# A helical minibinder against a fungal NAD(P)-binding protein

The target, an NAD(P)-binding protein from Pleosporomycetidae (possibly one domain of it): MSHHGTAFSTDQEARQKVLGRHVEQSGRFSPEATAEEVAAALARDIAGKTGQYHAYQMVQSGTTLTQPANAVIITGASPSGIGAEAARVIFKHNPKLLVLASRRKETIDETVAAIAGSTAPNNVKGIEMDLADLDSVREAAAEILKTTAVVDVLINNAGIMMLPKFTTTKQGVEMHFGVNHLGHFLFTNLLVPALLRSPAGASVVNVSSAGHQASPVHLEDVNFDNGKSYDPFVAYGQSKTANILFSVSLTDRLKTKGLRSFSLDPGAVPGTALSREIPFEKRVAMGWWKPDGSLADNIPWTSVAAGASTYVVTGFDRTIDDKSGKCFAKNNVDPTTASHALDSNTADKLWALSEKLVGQEFRYD

The starting binder: MSAAYFLSELMEALFEELRQRLLRLNEARDDASEEERARFDRRRRRVKRKARKAMRKVYDIWLEYLDDDDDDDDDDDYDYD

Folding the sequences together gives this model.
Amino acid sequence: MSHHGTAFSTDQEARQKVLGRHVEQSGRFSPEATAEEVAAALARDIAGKTGQYHAYQMVQSGTTLTQPANAVIITGASPSGIGAEAARVIFKHNPKLLVLASRRKETIDETVAAIAGSTAPNNVKGIEMDLADLDSVREAAAEILKTTAVVDVLINNAGIMMLPKFTTTKQGVEMHFGVNHLGHFLFTNLLVPALLRSPAGASVVNVSSAGHQASPVHLEDVNFDNGKSYDPFVAYGQSKTANILFSVSLTDRLKTKGLRSFSLDPGAVPGTALSREIPFEKRVAMGWWKPDGSLADNIPWTSVAAGASTYVVTGFDRTIDDKSGKCFAKNNVDPTTASHALDSNTADKLWALSEKLVGQEFRYD
Amino acid sequence: MSAAYFLSELMEALFEELRQRLLRLNEARDDASEEERARFDRRRRRVKRKARKAMRKVYDIWLEYLDDDDDDDDDDDYDYD
């Protein structure tokens, strides 16, 4: 029976022939471990019960108004998305604070209701933030710093993909690069003082994609000649490459101060809405569905249960600290990450460009 | 649920398929002699090119069904990954 209908169908057979070849396990978790299994194994790290509390923060506050350690921030945790699943499993293990930052309050409220029920708990906070508007990012970071003096895990998950037309952010930056990278660059750097107060050492997780294979960052012109050369695959690809390079830079600049940073590719998690917009006959002809209505076997979907696991690994697993700067897939270092996303010199140039575009320098010795 | 949501899931599936093919090529390249490695580099470029072509075909089909006038208002909070 043929697996025709995709560019990758013959490689399904090749994958079966090399069955048993595996990617070396980088830490505690197999490629198949689910987000629930990972979160349960890391429950103490999620709750912040490591015993490494920084005593001078207690003395400095004097009146106990400063939030204790163990704050977790997730951007873009829309209700059915992978970020929301990460938020759900993290919340089950009682962090001191979970902050959900999203563009629209109703999206935040829906996710909070889904993970915590109708009575919003005191340890979950929604912050409105529009990554396409750097002023909104500055306001959100300031509000978070009023809420907590310490951030232990930041998951930069929000993203957009494949816009058909060239558009720009409020500050004139191409939309994918602006939202996926530049907004997060500014947000993270504004939070570095809180990240460096983490007693155990904070983690910054930058969600990328295998889509980074489509393009390096075009350092001389991220705006596609003011849109004249816009290509949605290149635009998405360069933004996801920037997500990986940002973790390289954070590692190069801040690991000696206890901060680690990882990027990740979450894979493809199927949703129930996959079929609504394209006629069934065309979906079968493209090789996405079988004639009987089930999903094609040759598509390497990531299970719903496993979809958020790498988020939790890179956020909380201390056994991978020596892998800071690497990109993870399926709970482990991804050996396919393109060289254009890992070069420290390119990461430094991207950092400088990003500082110019946000109008602020960030120096950490 | 918007059309951009379905497109993003499908594009990520195609990107994951590309990653799987690259993983296999990396394993084969690691086992190869120095003289054979250029052959794998050419295959890697071909795999990427074929993947881009397949993704473009899917994307063009999807554009036939999109309202391109700005109805994708959940895209800033959507975790495509």
């Amino acid at each position: 029976m043929s697996h025709h209908g995709t560019a990758f169908s013959t490689d399904q057979e090749a994958r079966q022939k090399v069955l048993g070849r595996h990617v070396e396990q980088s830490g505690r978790f197999s490629p198949e471990a689910t987000a629930e299994e990972v979160a349960a194994a890391l429950a103490r790290d999620i709750a912040g019960k490591t015993g490494q509390y920084h005593a001078y923060q207690m003395v400095q506050s004097g009146t106990t108004l400063t939030q204790p350690a163990n704050a977790v921030i997730i951007t873009g945790a829309s209700p059915s998305g992978i970020g929301a699943e990460a938020a759900r499993v993290i919340f089950k293990h009682n962090p001191k604070l979970l902050v959900l930052a999203s563009r629209r309050k109703e999206t935040i409220d829906e996710t909070v209701a889904a993970i915590a029920g109708s009575t919003a708990p005191n340890n979950v906070k929604g912050i409105e933030m529009d990554l396409a508007d750097l002023d909104s990012v500055r306001e959100a970071a300031a509000e978070i710093l009023k809420t907590t003096a310490v951030v232990d895990v930041l998951i930069n998950n929000a993203g957009i993909m494949m816009l058909p037309k060239f558009t720009t952010t409020k500050q004139g930056v191409e939309m994918h690069f602006g939202v996926n990278h530049l907004g997060h660059f500014l947000f993270t750097n504004l939070l570095v003082p809180a990240l460096l107060r983490s007693p155990a050492g904070a983690s910054v997780v930058n969600v990328s994609s295998a889509g980074h294979q489509a393009s390096p960052v075009h350092l001389e012109d991220v705006n596609f000649d003011n849109g004249k050369s816009y290509d949605p695959f290149v635009a998405y690809g360069q933004s996801k490459t920037a997500n990986i390079l940002f973790s390289v830079s954070l590692t190069d600049r801040l690991k000696t101060k206890g901060l680690r940073s990882f990027s990740l590719d979450p894979g493809a998690v199927p949703g129930t809405a996959l079929s609504r917009e394209i006629p069934f006959e065309k979906r079968v002809a493209m090789g996405w569905w079988k004639p009987d209505g089930s999903l094609a076997d040759n598509i390497p979907w990531t299970s719903v249960a496993a979809g958020a696991s790498t988020y939790v690994v890179t956020g909380f697993d201390r056994t991978i600290d020596d892998k800071s700067g690497k990109c993870f897939a399926k709970n482990n270092v991804d050996p396919t990450t393109a060289s254009h996303a890992l070069d420290s010199n390119t990461a430094d140039k991207l950092w400088a460009l990003s500082e110019k575009l946000v109008g602020q320098e960030f120096r950490y010795d | 649920m918007s059309a951009a949501y379905f497109l993003s899931e499908l594009m990520e599936a195609l990107f994951e398929e590309l990653r799987q093919r690259l993983l296999r090529l990396n394993e084969a390249r690691d086992d190869a002699s120095e003289e054979e490695r250029a052959r794998f580099d050419r295959r890697r470029r071909r795999v990427k090119r074929k993947a881009r072509k397949a993704m473009r075909k899917v994307y063009d089909i999807w554009l036939e069904y999109l309202d391109d006038d700005d109805d994708d208002d959940d895209d800033d909070d959507y975790d495509y990954d």

The site combines a hydrophobic patch around target M161, M162 and F233, a nonpolar flank at L274, I278 and W288, and the acidic D231, D265 and D334. The binder lays two helices across it and ends in an acidic tail. All structures and outcomes here are computed, not measured: each effect comes from comparing predicted interfaces.

## The two helices

The first step mutates E to R at position 16, and the modelled interaction gets much weaker. In the first helix, binder E16 packs against target P300 with its negative charge close to D265. R16 turns that repulsion into a salt bridge and touches G267, but gives up P300, while binder L18 and L22 lose contact with target Q213 and T336. The long side chain may fit poorly despite its complementary charge. E16 stays.

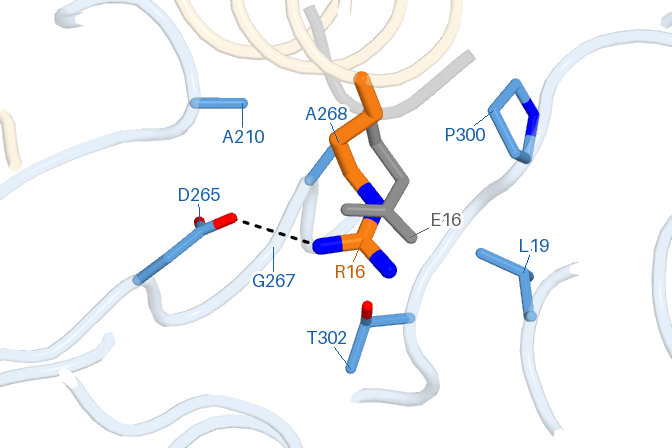
E to R at position 16, with the old side chain gray, the new one orange and target residues, including D265, G267 and P300, blue. Throughout, dashed lines are the polar contacts of just the one model drawn; the text counts only contacts that most of the models share.

Changing Y to M at position 59, in the second helix, also weakens the modelled interaction sharply. Binder Y59 packs against target M162, P232 and F233 and hydrogen-bonds to the M162 backbone. Methionine reaches the same residues but loses the bond, and the binder shifts. Greasy contact alone seems a poor substitute for a rigid ring with a hydroxyl, and tyrosine is retained.

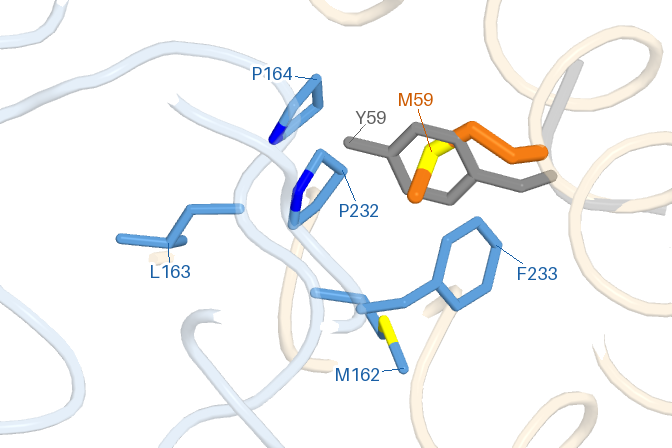
Y to M at position 59, beside target M162, P232 and F233.

## The amino-terminal end

With M to F at position 1, the modelled interaction is essentially unchanged. Binder M1 only grazes target S80, and F1 finds no lasting partner, although the pose moves. The mutation is not kept.

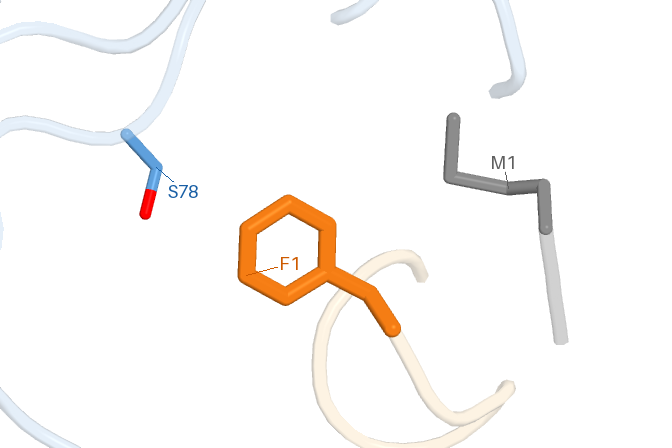
M to F at position 1 near target S78, with the old binder overlaid on the new pose.

The next step, F to M at position 6, leaves the modelled interaction about as strong. Binder F6 lies against target L274, I278, W288 and W289, whereas M6 touches E277 in a shifted pose. The contacts do not explain why leaving that nonpolar cluster costs so little. The best design so far keeps F6.

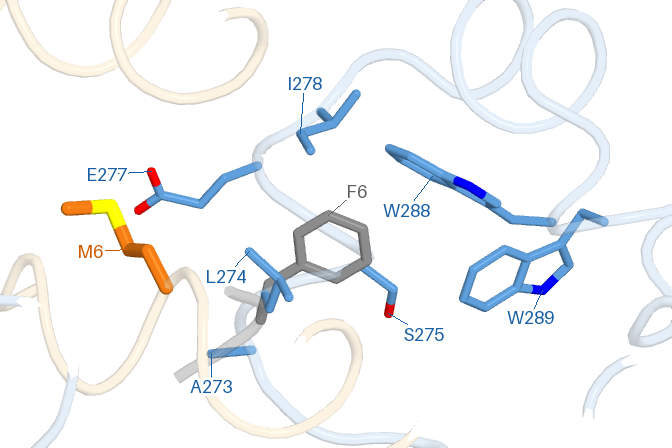
F to M at position 6, among target L274, E277, I278, W288 and W289.

## The acidic tail

Mutating D to Q at position 73 makes no appreciable difference to the modelled interaction. Neither side chain keeps in touch with the target, so the charge here probably matters little.

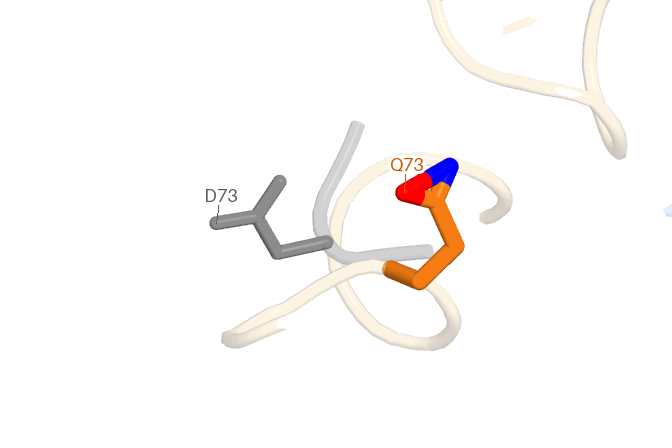
D to Q at position 73, with the old binder overlaid on the new pose and no target residue close enough to draw.

D to V at position 73 likewise leaves the modelled interaction level. Valine has no stable partner either. Elsewhere, binder L66 meets target P164 and binder D79 hydrogen-bonds to S78, while binder Y80 leaves I160. Neither replacement for D73 is adopted.

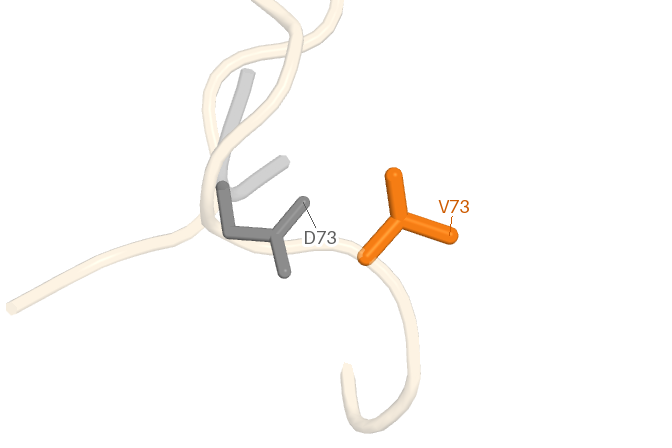
D to V at position 73, with the old binder overlaid on the new pose and no target residue within drawing range.

## The inner face of the first helix

When S becomes L at position 8, the modelled interaction gets far weaker. Binder S8 rests on target M161; leucine touches both M161 and M162, and binder D76 gains a salt bridge to target R104. These added contacts do not account for the loss, though a bulky residue may crowd a spot suited to a small polar one. Serine remains.

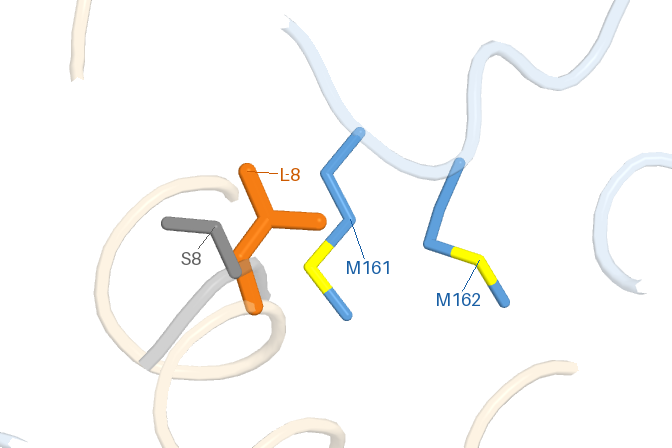
S to L at position 8, against target M161 and M162.

E to Q at position 16 strengthens the modelled interaction. Binder Q16 keeps the contact with target P300, adds A210 and G267, and hydrogen-bonds to D265. The pose shifts, and binder E12 also ends its close approach to the like charge of D265. Glutamine probably succeeds by removing the repulsion while preserving glutamate's size, which arginine does not. This becomes the best design so far.

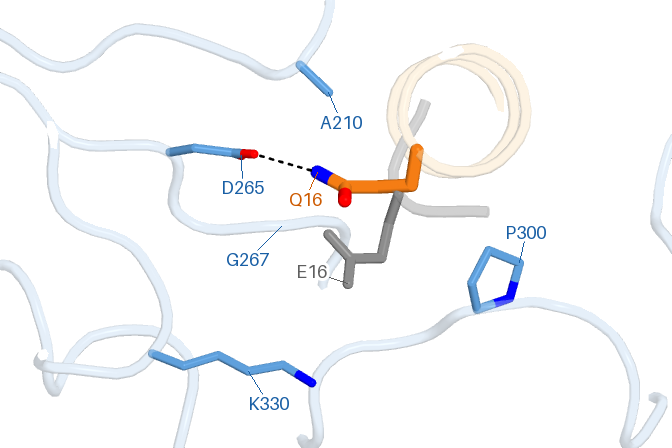
E to Q at position 16, among target A210, D265, G267 and P300.

## The tip of the tail

After D to N at position 81, the modelled interaction is much weaker. Binder D81 only brushes target G76, S78, N157 and A158, whereas N81 packs against N157 and hydrogen-bonds to its backbone. Far along the chain, binder Y5 loses target G81 and V269, and binder L7 loses I278, although binder E9 gains P270 and G271. The new tail contact may come at the expense of the first helix's seating. D81 is retained.

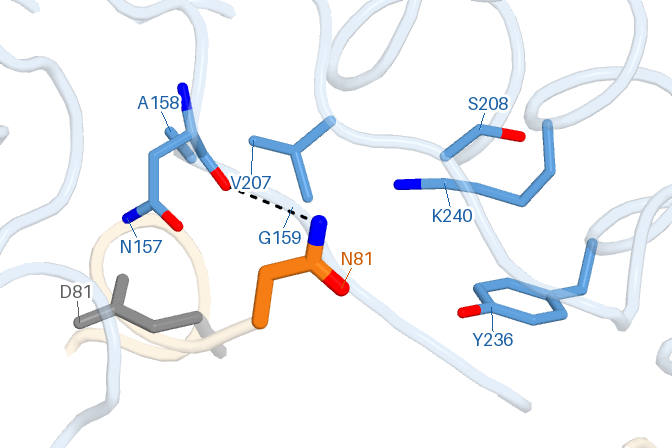
D to N at position 81, near target N157, A158 and G159.

The step from D to Y at position 79 weakens the modelled interaction. Binder D79 has no consistent partner, while tyrosine packs on target I160. That gain leaves the decline unexplained, and the mutation is dropped.

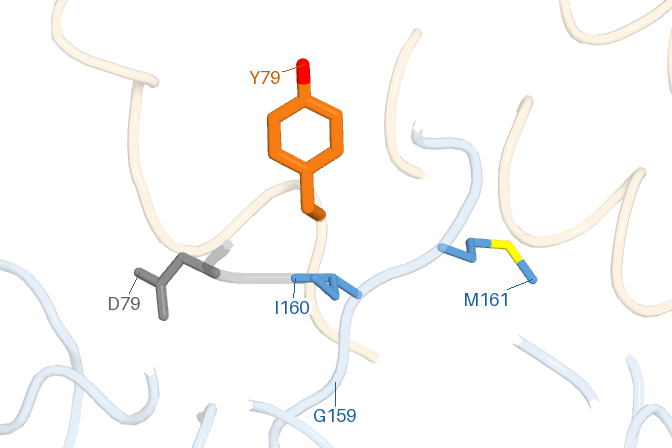
D to Y at position 79 beside target G159, I160 and M161, with the old binder overlaid on the new pose.

## The target-facing side of the second helix

Mutating R to I at position 52 makes the modelled interaction stronger. In the best design so far, binder R52 packs against target D231 and F233 and forms a salt bridge with D231. Isoleucine trades these for packing on A214. As the pose shifts, binder F6 gains target I278, E9 bonds to the G271 backbone and M11 gains F233, while the Y5 contacts with G81 and V269 and the F6 contact with W288 disappear. A compact hydrophobe may let the helices settle better, and binder R56 is there to pair with D231. I52 is carried forward with Q16.

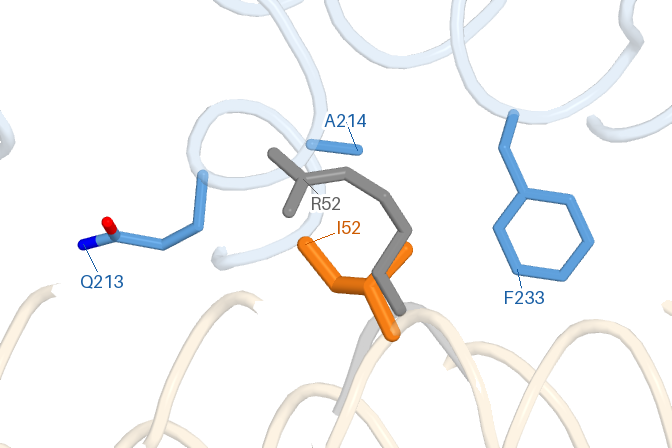
R to I at position 52 near target Q213, A214 and F233, with the old binder overlaid on the new pose.

With Y to V at position 59, the modelled interaction gets weaker. Of tyrosine's partners, valine retains only target F233, and binder I52 moves from A214 to F233. Like methionine, valine lacks the hydrogen bond to the M162 backbone, suggesting that the hydroxyl, the ring or both matter. Y59 stays.

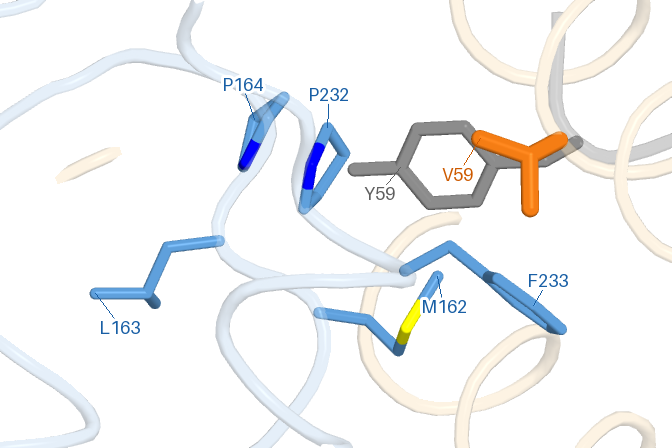
Y to V at position 59, facing target M162, P232 and F233.

K to R at position 48 leaves the modelled interaction much as it was. Both long, basic binder side chains pack against target Q213 and hydrogen-bond to it, so they appear interchangeable. Lysine is kept.

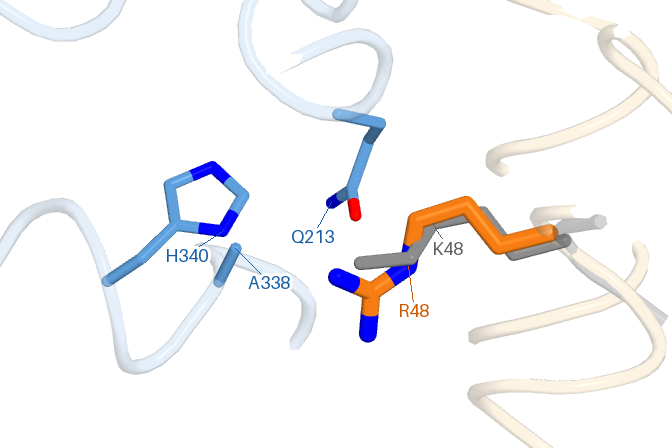
K to R at position 48, near target Q213, A338 and H340.

## The whole interface

The best design overall carries E to Q at position 16 and R to I at position 52. Its interface is confidently predicted, and its modelled interaction is stronger than the starting binder's.

Its sequence: MSAAYFLSELMEALFQELRQRLLRLNEARDDASEEERARFDRRRRRVKRKAIKAMRKVYDIWLEYLDDDDDDDDDDDYDYD

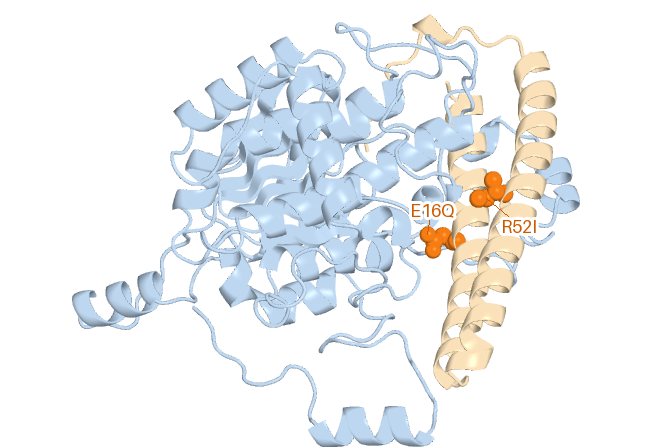
The final complex, with the target pale blue, the binder pale orange and the side chains that differ from the start as orange spheres.

The predictions favor a neutral amide at binder position 16 beside target D265, a compact hydrophobe at 52 against A214, and tyrosine at 59, bonded to the M162 backbone. They also favor small, polar serine at 8, which hydrogen-bonds to the M161 backbone in the final model. Binder M11, F15 and M55 cover target F233, while binder E12 bonds to S209 and Y236 and binder R19 pairs with E24, D265 and D334, though none of these was varied. Positions 1 and 73 tolerate the changes tried, as do 6 and 48.

The predictions argue against E or R at 16, leucine at 8, M or V at 59, and replacing the tail's D79 with Y or D81 with N. On this target, an added salt bridge or contact is no assurance of a stronger modelled interaction.